Side-chain replacements in a minibinder against Daphnia CCDC115

The target is coiled-coil domain-containing protein 115 from Daphnia.

Target sequence: MSFSTLKPEDEHGQELAKVCVALDELTLKQVDLVDEQLVLMSKLGSLMTCGFIDMAKSRYISGEKTVSATQIPGEDSVIEAVTTVDRDSENKLTLSRNKEVNDPIRWFGLLVPGSLKQSQQAFQNVLNIAVEIVNIRREWVQSMSALEQQHKTLGSLKSST

Starting binder: NSDVVELFSELLDADDFEEAIEALAELGIDPDDFEEEGKTFFKKKNKKKSDKEKKKLFKEFAKEEAEIMLALI

Folding the sequences together gives this model.
Amino acid sequence: MSFSTLKPEDEHGQELAKVCVALDELTLKQVDLVDEQLVLMSKLGSLMTCGFIDMAKSRYISGEKTVSATQIPGEDSVIEAVTTVDRDSENKLTLSRNKEVNDPIRWFGLLVPGSLKQSQQAFQNVLNIAVEIVNIRREWVQSMSALEQQHKTLGSLKSST
Amino acid sequence: NSDVVELFSELLDADDFEEAIEALAELGIDPDDFEEEGKTFFKKKNKKKSDKEKKKLFKEFAKEEAEIMLALI
Repeated sequence: MSFSTLKPEDEHGQELAKVCVALDELTLKQVDLVDEQLVLMSKLGSLMTCGFIDMAKSRYISGEKTVSATQIPGEDSVIEAVTTVDRDSENKLTLSRNKEVNDPIRWFGLLVPGSLKQSQQAFQNVLNIAVEIVNIRREWVQSMSALEQQHKTLGSLKSST
Repeated sequence: NSDVVELFSELLDADDFEEAIEALAELGIDPDDFEEEGKTFFKKKNKKKSDKEKKKLFKEFAKEEAEIMLALI
């Protein structure tokens, strides 16, 4: 017959079990966050490559002197940002695009090849993935802090025996 | 776009804008692919340069590509 009456030993054992469960859950979360980050970094690299290849295609179509940093407005120009990065109430990064701002692709010409538009789209996806990675890293840091706290609690419980 | 630069600086653990740009470009530009796909673009000018000079030119190329990327987004 298992009694539910709590003795000091039973409470100590129940607290120890709770800490061990929390350690297991936090460890699994750490592994999942690392795996997700690795997958997203691989995807980011692939999209970066696609974007730069599409820029090279644009130069091949339109000529060697096109798609150049010299076409970008200088520091003295008043430029409104198309994309802004904000924090929500949970301190997670989010992206916003201002539809009122002129598309910066126009800096590179009035009639640009479709490959340059494809490059822009690839880089916009890179930006989305970059936000996800940073948010995962921030969650990973918080989970690491929680894991460290549980290890301290476990050490305290073992010492009081 | 300062918001976007800050984002990539955090992603790449970079201390300043130039460092962030260089690291960003190196994520997407493979030096081996650069030599194959860019050879006609660079072959007349860079053919006899040392490995150190080629590496410097690759970094300058990669930096420009990253600047154009950041302008597009």

All structures and binding effects described here come from computation rather than measurement.

The first trial examines E67Q, in the binder's fourth helix, where the glutamate only grazes target A69 and I72. Predicted binding is essentially unaffected, and the starting design remains the parent. Glutamine makes the same glancing contacts, so the charge probably matters little here.

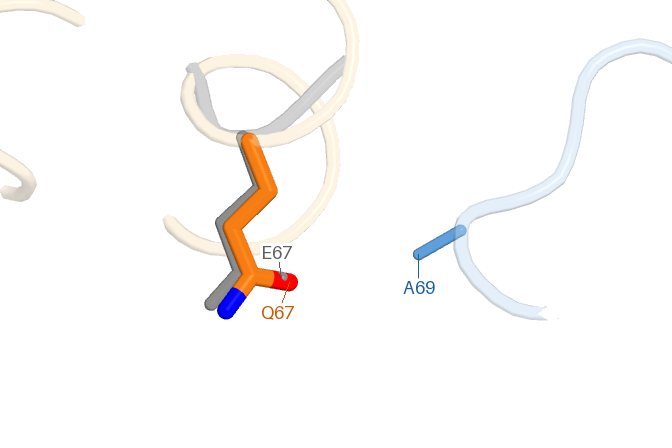
E67Q beside target A69, with the old side chain in gray, the new one in orange and the target in blue. Only one of the repeated predictions is pictured each time, with dashes for its possible hydrogen bonds; the description keeps to bonds found in a majority of the models.

In the same helix, M69G removes a methionine lying against target M48, F52 and F123. Against the parent, the prediction is far worse, and no reliable bound arrangement emerges. Glycine probably leaves a hole among these nonpolar side chains and loosens the helix as well.

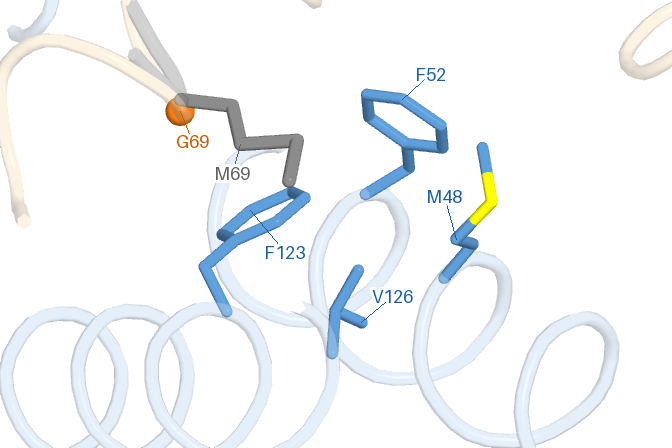
M69G with target M48, F52, F123 and V126.

F61D replaces a fourth-helix phenylalanine that just brushes target R59. Predicted affinity after this replacement is reduced. The aspartate forms no lasting contact, even with arginine nearby, while binder E65 loses its packing on target M55 and binder I68 its packing on target A69. The ring may have helped hold this helix in position.

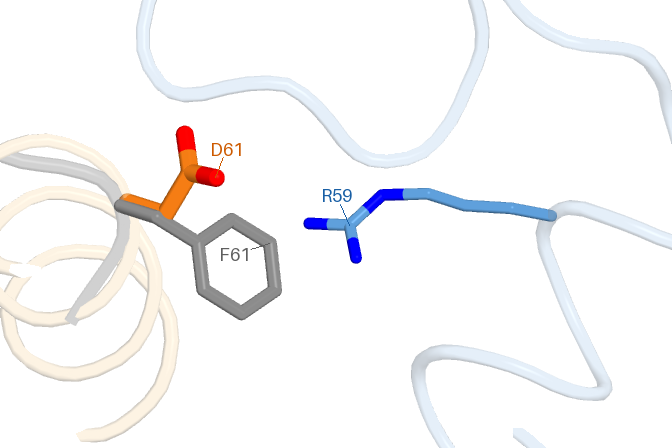
F61D near target R59.

Next comes G28M/E67D. Binder G28, in the second helix, hydrogen-bonds through its backbone to target T49, and binder E67 sits at the rim. Binding is predicted to be greatly diminished, with no dependable placement of the binder. Methionine may crowd a close approach and aspartate is a poor helix former, but their effects cannot be separated.

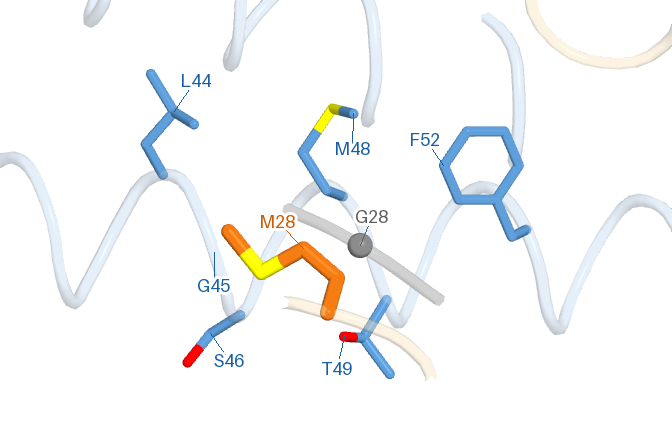
G28M, laid onto the parent's pose, with target G45, M48, T49 and F52.

N1S changes the binder's first residue, which hydrogen-bonds to the backbone of target T83. It comes out better than the parent in the prediction and is carried forward. Serine only skims target A81 and T83, and the hydrogen bond is gone, so the contacts do not explain the gain.

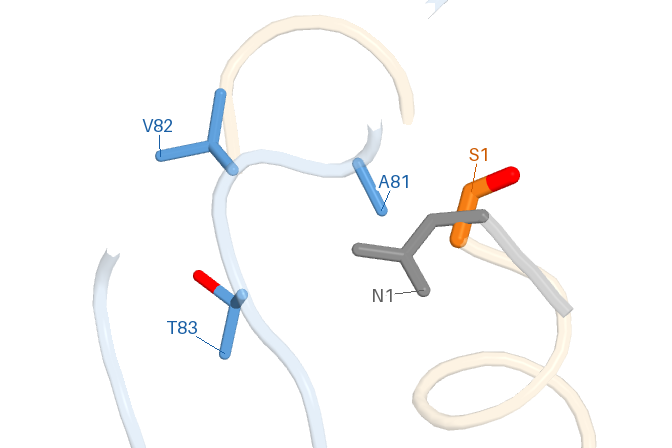
N1S with target A81, V82 and T83.

E65D/I73V shortens two side chains. Binder E65, in the fourth helix, rests on target F52 and M55 and forms a salt bridge with R59. The binder's terminal I73 lies against target F123, Q124 and L127, its backbone hydrogen-bonded to T83. Predicted affinity falls, and the parent is kept. Both new residues preserve these contacts, though binder F8 slips off target A130. A small shift in seating is possible, but neither replacement is isolated.

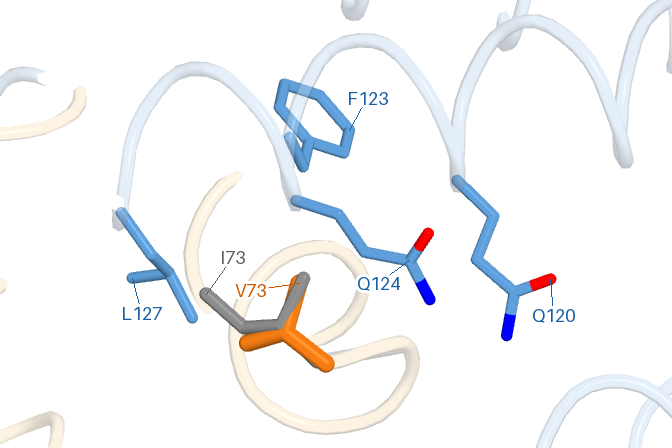
I73V with target Q120, F123, Q124 and L127.

The next trial examines L11E/E65W. Binder L11, in the first helix, nestles against target A130, I133 and V134 and makes a backbone hydrogen bond to R137, while binder E65 supplies the salt bridge. Modelled binding is sharply diminished, and no convincing complex forms. A charge on a nonpolar patch, or a bulky ring in place of the ion pair, could each be responsible.

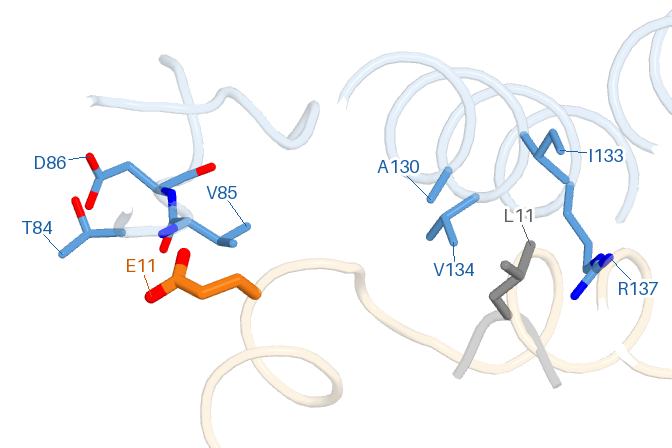
L11E, laid onto the parent's pose, with target A130, I133, V134 and R137.

D33L/I73V combines the same terminal trimming with a replacement in the binder's third helix, where D33 has no consistent contact with the target. The pair is predicted to be about equivalent to the parent, which stays. Leucine also remains clear of the target, and valine keeps the isoleucine's contacts. Valine thus seems tolerated, which points tentatively to E65D as the earlier liability.

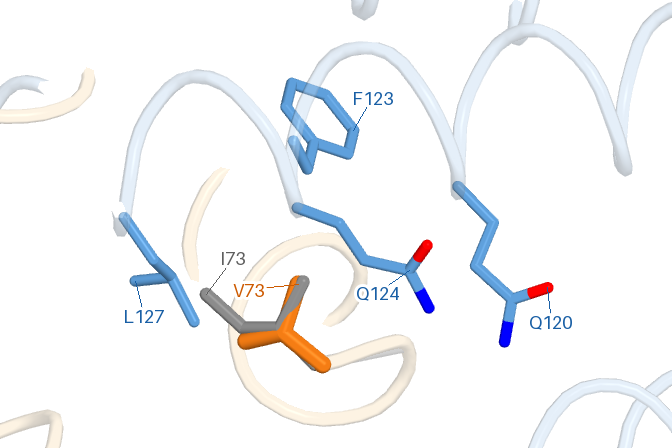
I73V, from the D33L/I73V pair, with target F123, Q124 and L127.

V4T puts a hydroxyl in place of a methyl on the first helix, where the valine sits against target T83 and L127. Predicted affinity drops steeply. Threonine holds no stable contact with the target. Since the two residues are nearly the same shape, the likely problem is polarity at a site that favors hydrocarbon.

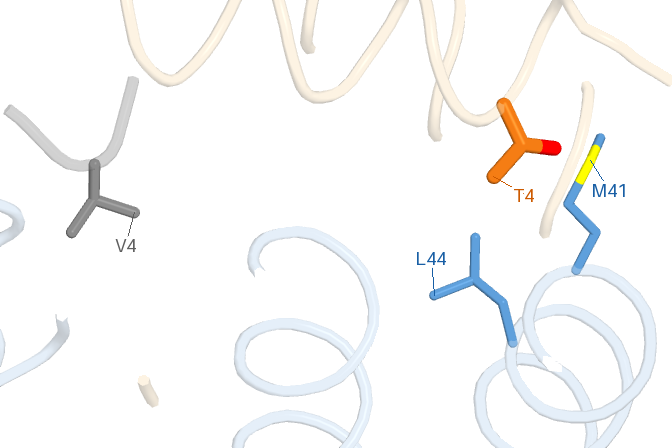
V4T, with the old binder laid onto the new pose, and target M41 and L44.

Now consider E64S/E67I, both in the fourth helix. Binder E64 leans on target A69 and hydrogen-bonds to its backbone, and binder E67 lightly touches target A69 and I72. Binding is predicted to be about the same, and neither is adopted. Serine gives up the hydrogen bond, isoleucine stays peripheral, and binder E65 loses its packing on target M55. This edge of the interface appears forgiving.

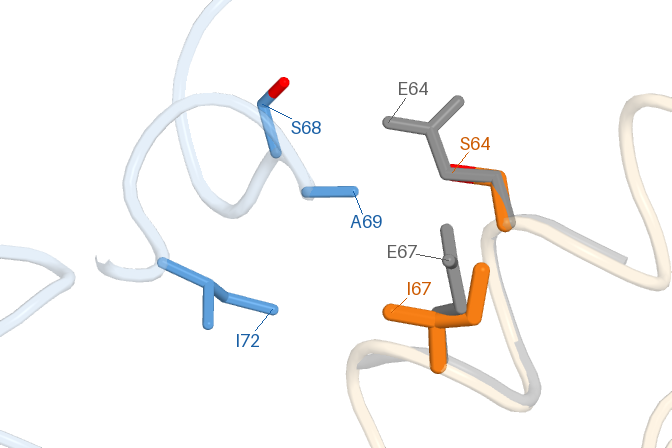
E64S/E67I with target S68, A69 and I72.

L7I/I73E alters both ends of the binder. Its L7, in the first helix, meets target A130, V131 and V134, and its I73 covers target F123, Q124 and L127. The prediction is much worse than for the parent, with no trustworthy docking. Glutamate would bring charge against a largely nonpolar surface, and isoleucine's branch near the backbone may fit poorly; either could contribute.

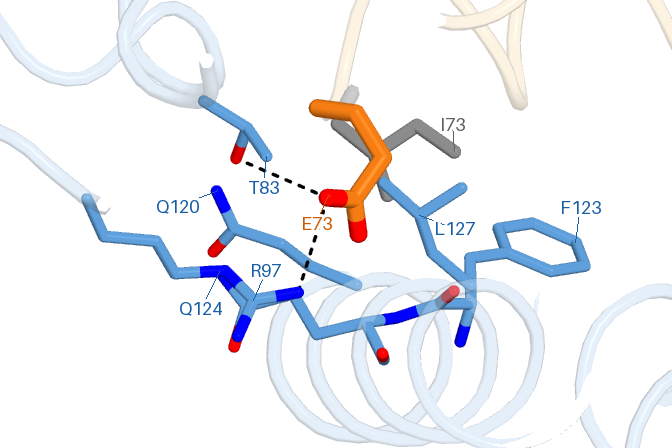
I73E with target T83, F123, Q124 and L127.

E64L/L72N pairs the edge position beside target A69 with binder L72, which sits among target I105, F108, Q120 and F123 and hydrogen-bonds to Q120 through its backbone. Predicted affinity is greatly reduced, and the binder finds no well-defined position. A polar amide in this mostly hydrophobic pocket is the likelier cause, although E64L is not tested alone.

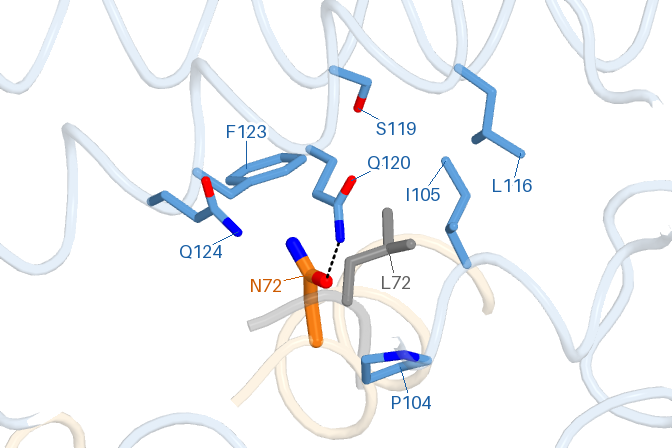
L72N with target I105, L116, Q120 and F123.

Here G28N is examined alone, at the glycine whose backbone bonds to target T49. Modelled binding is diminished. Asparagine settles against target M48, but the T49 hydrogen bond disappears, as does the packing of binder E65 on target M55. Together with the methionine variant, this suggests that a side chain obstructs the close backbone approach glycine allows.

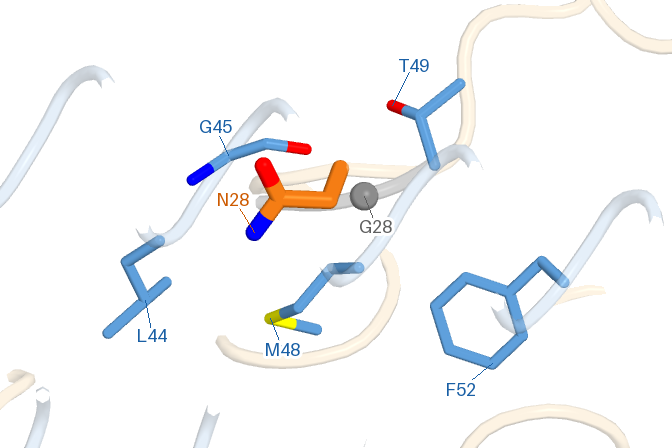
G28N with target L44, G45, M48, T49 and F52.

E65G/L72A strips back the binder's salt-bridging glutamate and its pocket-filling leucine. The pair fares far worse than the parent in the prediction and yields no credible bound structure. Alanine probably leaves the pocket underfilled, while glycine forfeits the pairing with target R59 and may weaken the helix. How the loss divides between them is unknown.

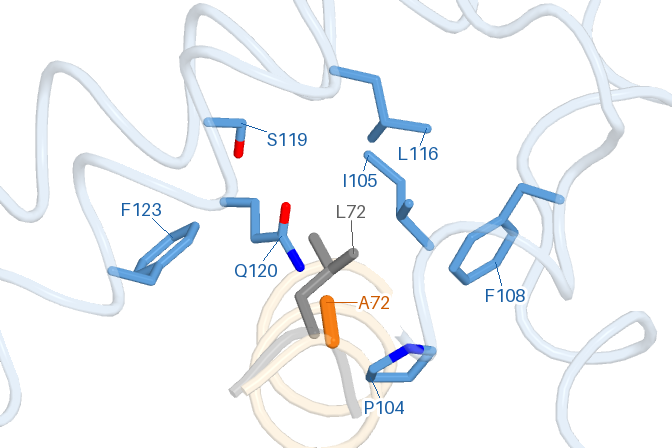
L72A with target I105, F108, L116, Q120 and F123.

F8Y/E65K adds a hydroxyl to the first-helix ring that lies on target V126, L127 and A130, and reverses the charge facing target R59. Predicted affinity is reduced. Tyrosine keeps the ring's contacts and lysine still rests on target F52 and M55, but it now places positive charge near R59, and binder L24 loses target M48. Repulsion is a plausible cause, though a cost from the hydroxyl cannot be excluded.

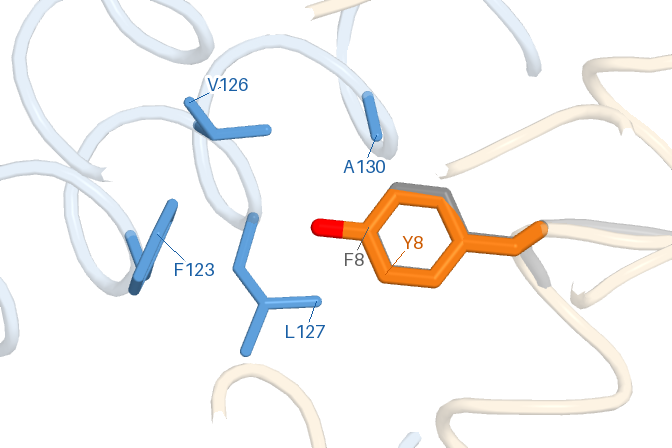
F8Y with target F123, V126, L127 and A130.

The next trial examines E60K/I73V. Binder E60, in the fourth helix, has no persistent target contact, and binder I73 again lies on target F123, Q124 and L127. Binding is predicted to be greatly enhanced, and both replacements are carried forward. Lysine stays off the target and valine preserves the terminal contacts. Elsewhere, binder F41, in a loop, comes to rest on target F52 and I53, while binder M69 leaves target M48 and F52. Because I73V brought no gain in its earlier pairings, K60 may be acting indirectly through the binder's own structure, but it is never tested alone.

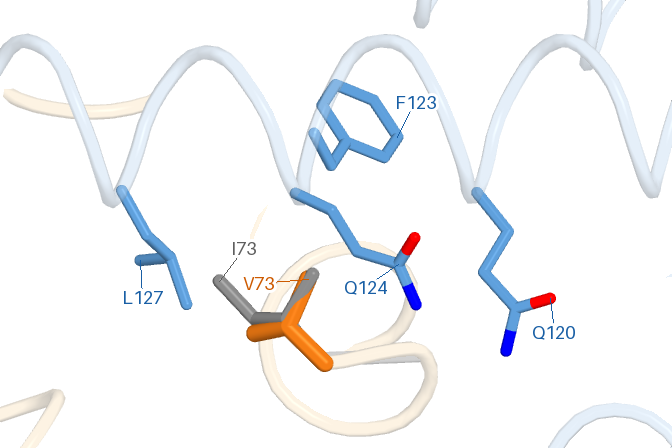
I73V, from the E60K/I73V pair, with target Q120, F123, Q124 and L127.

The best design overall is therefore N1S/E60K/I73V, predicted to bind far better than the starting binder and with a confidently modelled interface.

Final binder: SSDVVELFSELLDADDFEEAIEALAELGIDPDDFEEEGKTFFKKKNKKKSDKEKKKLFKKFAKEEAEIMLALV

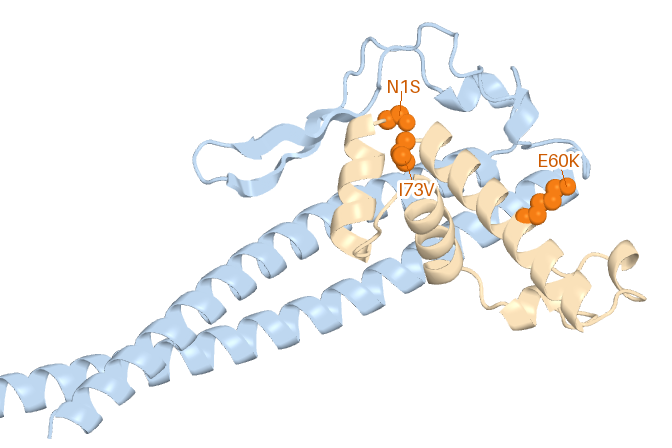
The final complex, with the target in pale blue, the binder in pale orange and the side chains that differ from the start as orange spheres.

For this target, the predictions favor a broad hydrophobic face built mainly from the binder's first and fourth helices. Binder V4, L7, F8 and L11 cover the target helix from V126 to V134, binder I68 and L72 meet target F108, and binder M69, L72 and V73 gather around target F123. The clearest evidence is for a nonpolar residue at binder position 4 and a substantial side chain, such as methionine, at 69. Paired replacements also support leucine at 11 and 72, and valine or isoleucine at 73.

Around that face, the predictions favor glycine at binder position 28, close to target T49, and glutamate at 65, opposite target R59. Phenylalanine is preferred to aspartate at 61. Binder D3 bonding to the backbone of target V85, binder E10 pairing with target R138, and binder F41 resting on target F52 all feature in the final model, but none is probed by replacement. Serine at binder position 1 and the K60/V73 combination are favored for reasons that remain uncertain, while 33, 64 and 67 appear to allow some variation. The changes to avoid are polar or charged groups in the hydrophobic face, truncation of its large side chains, added bulk at 28, and probably positive charge facing target R59.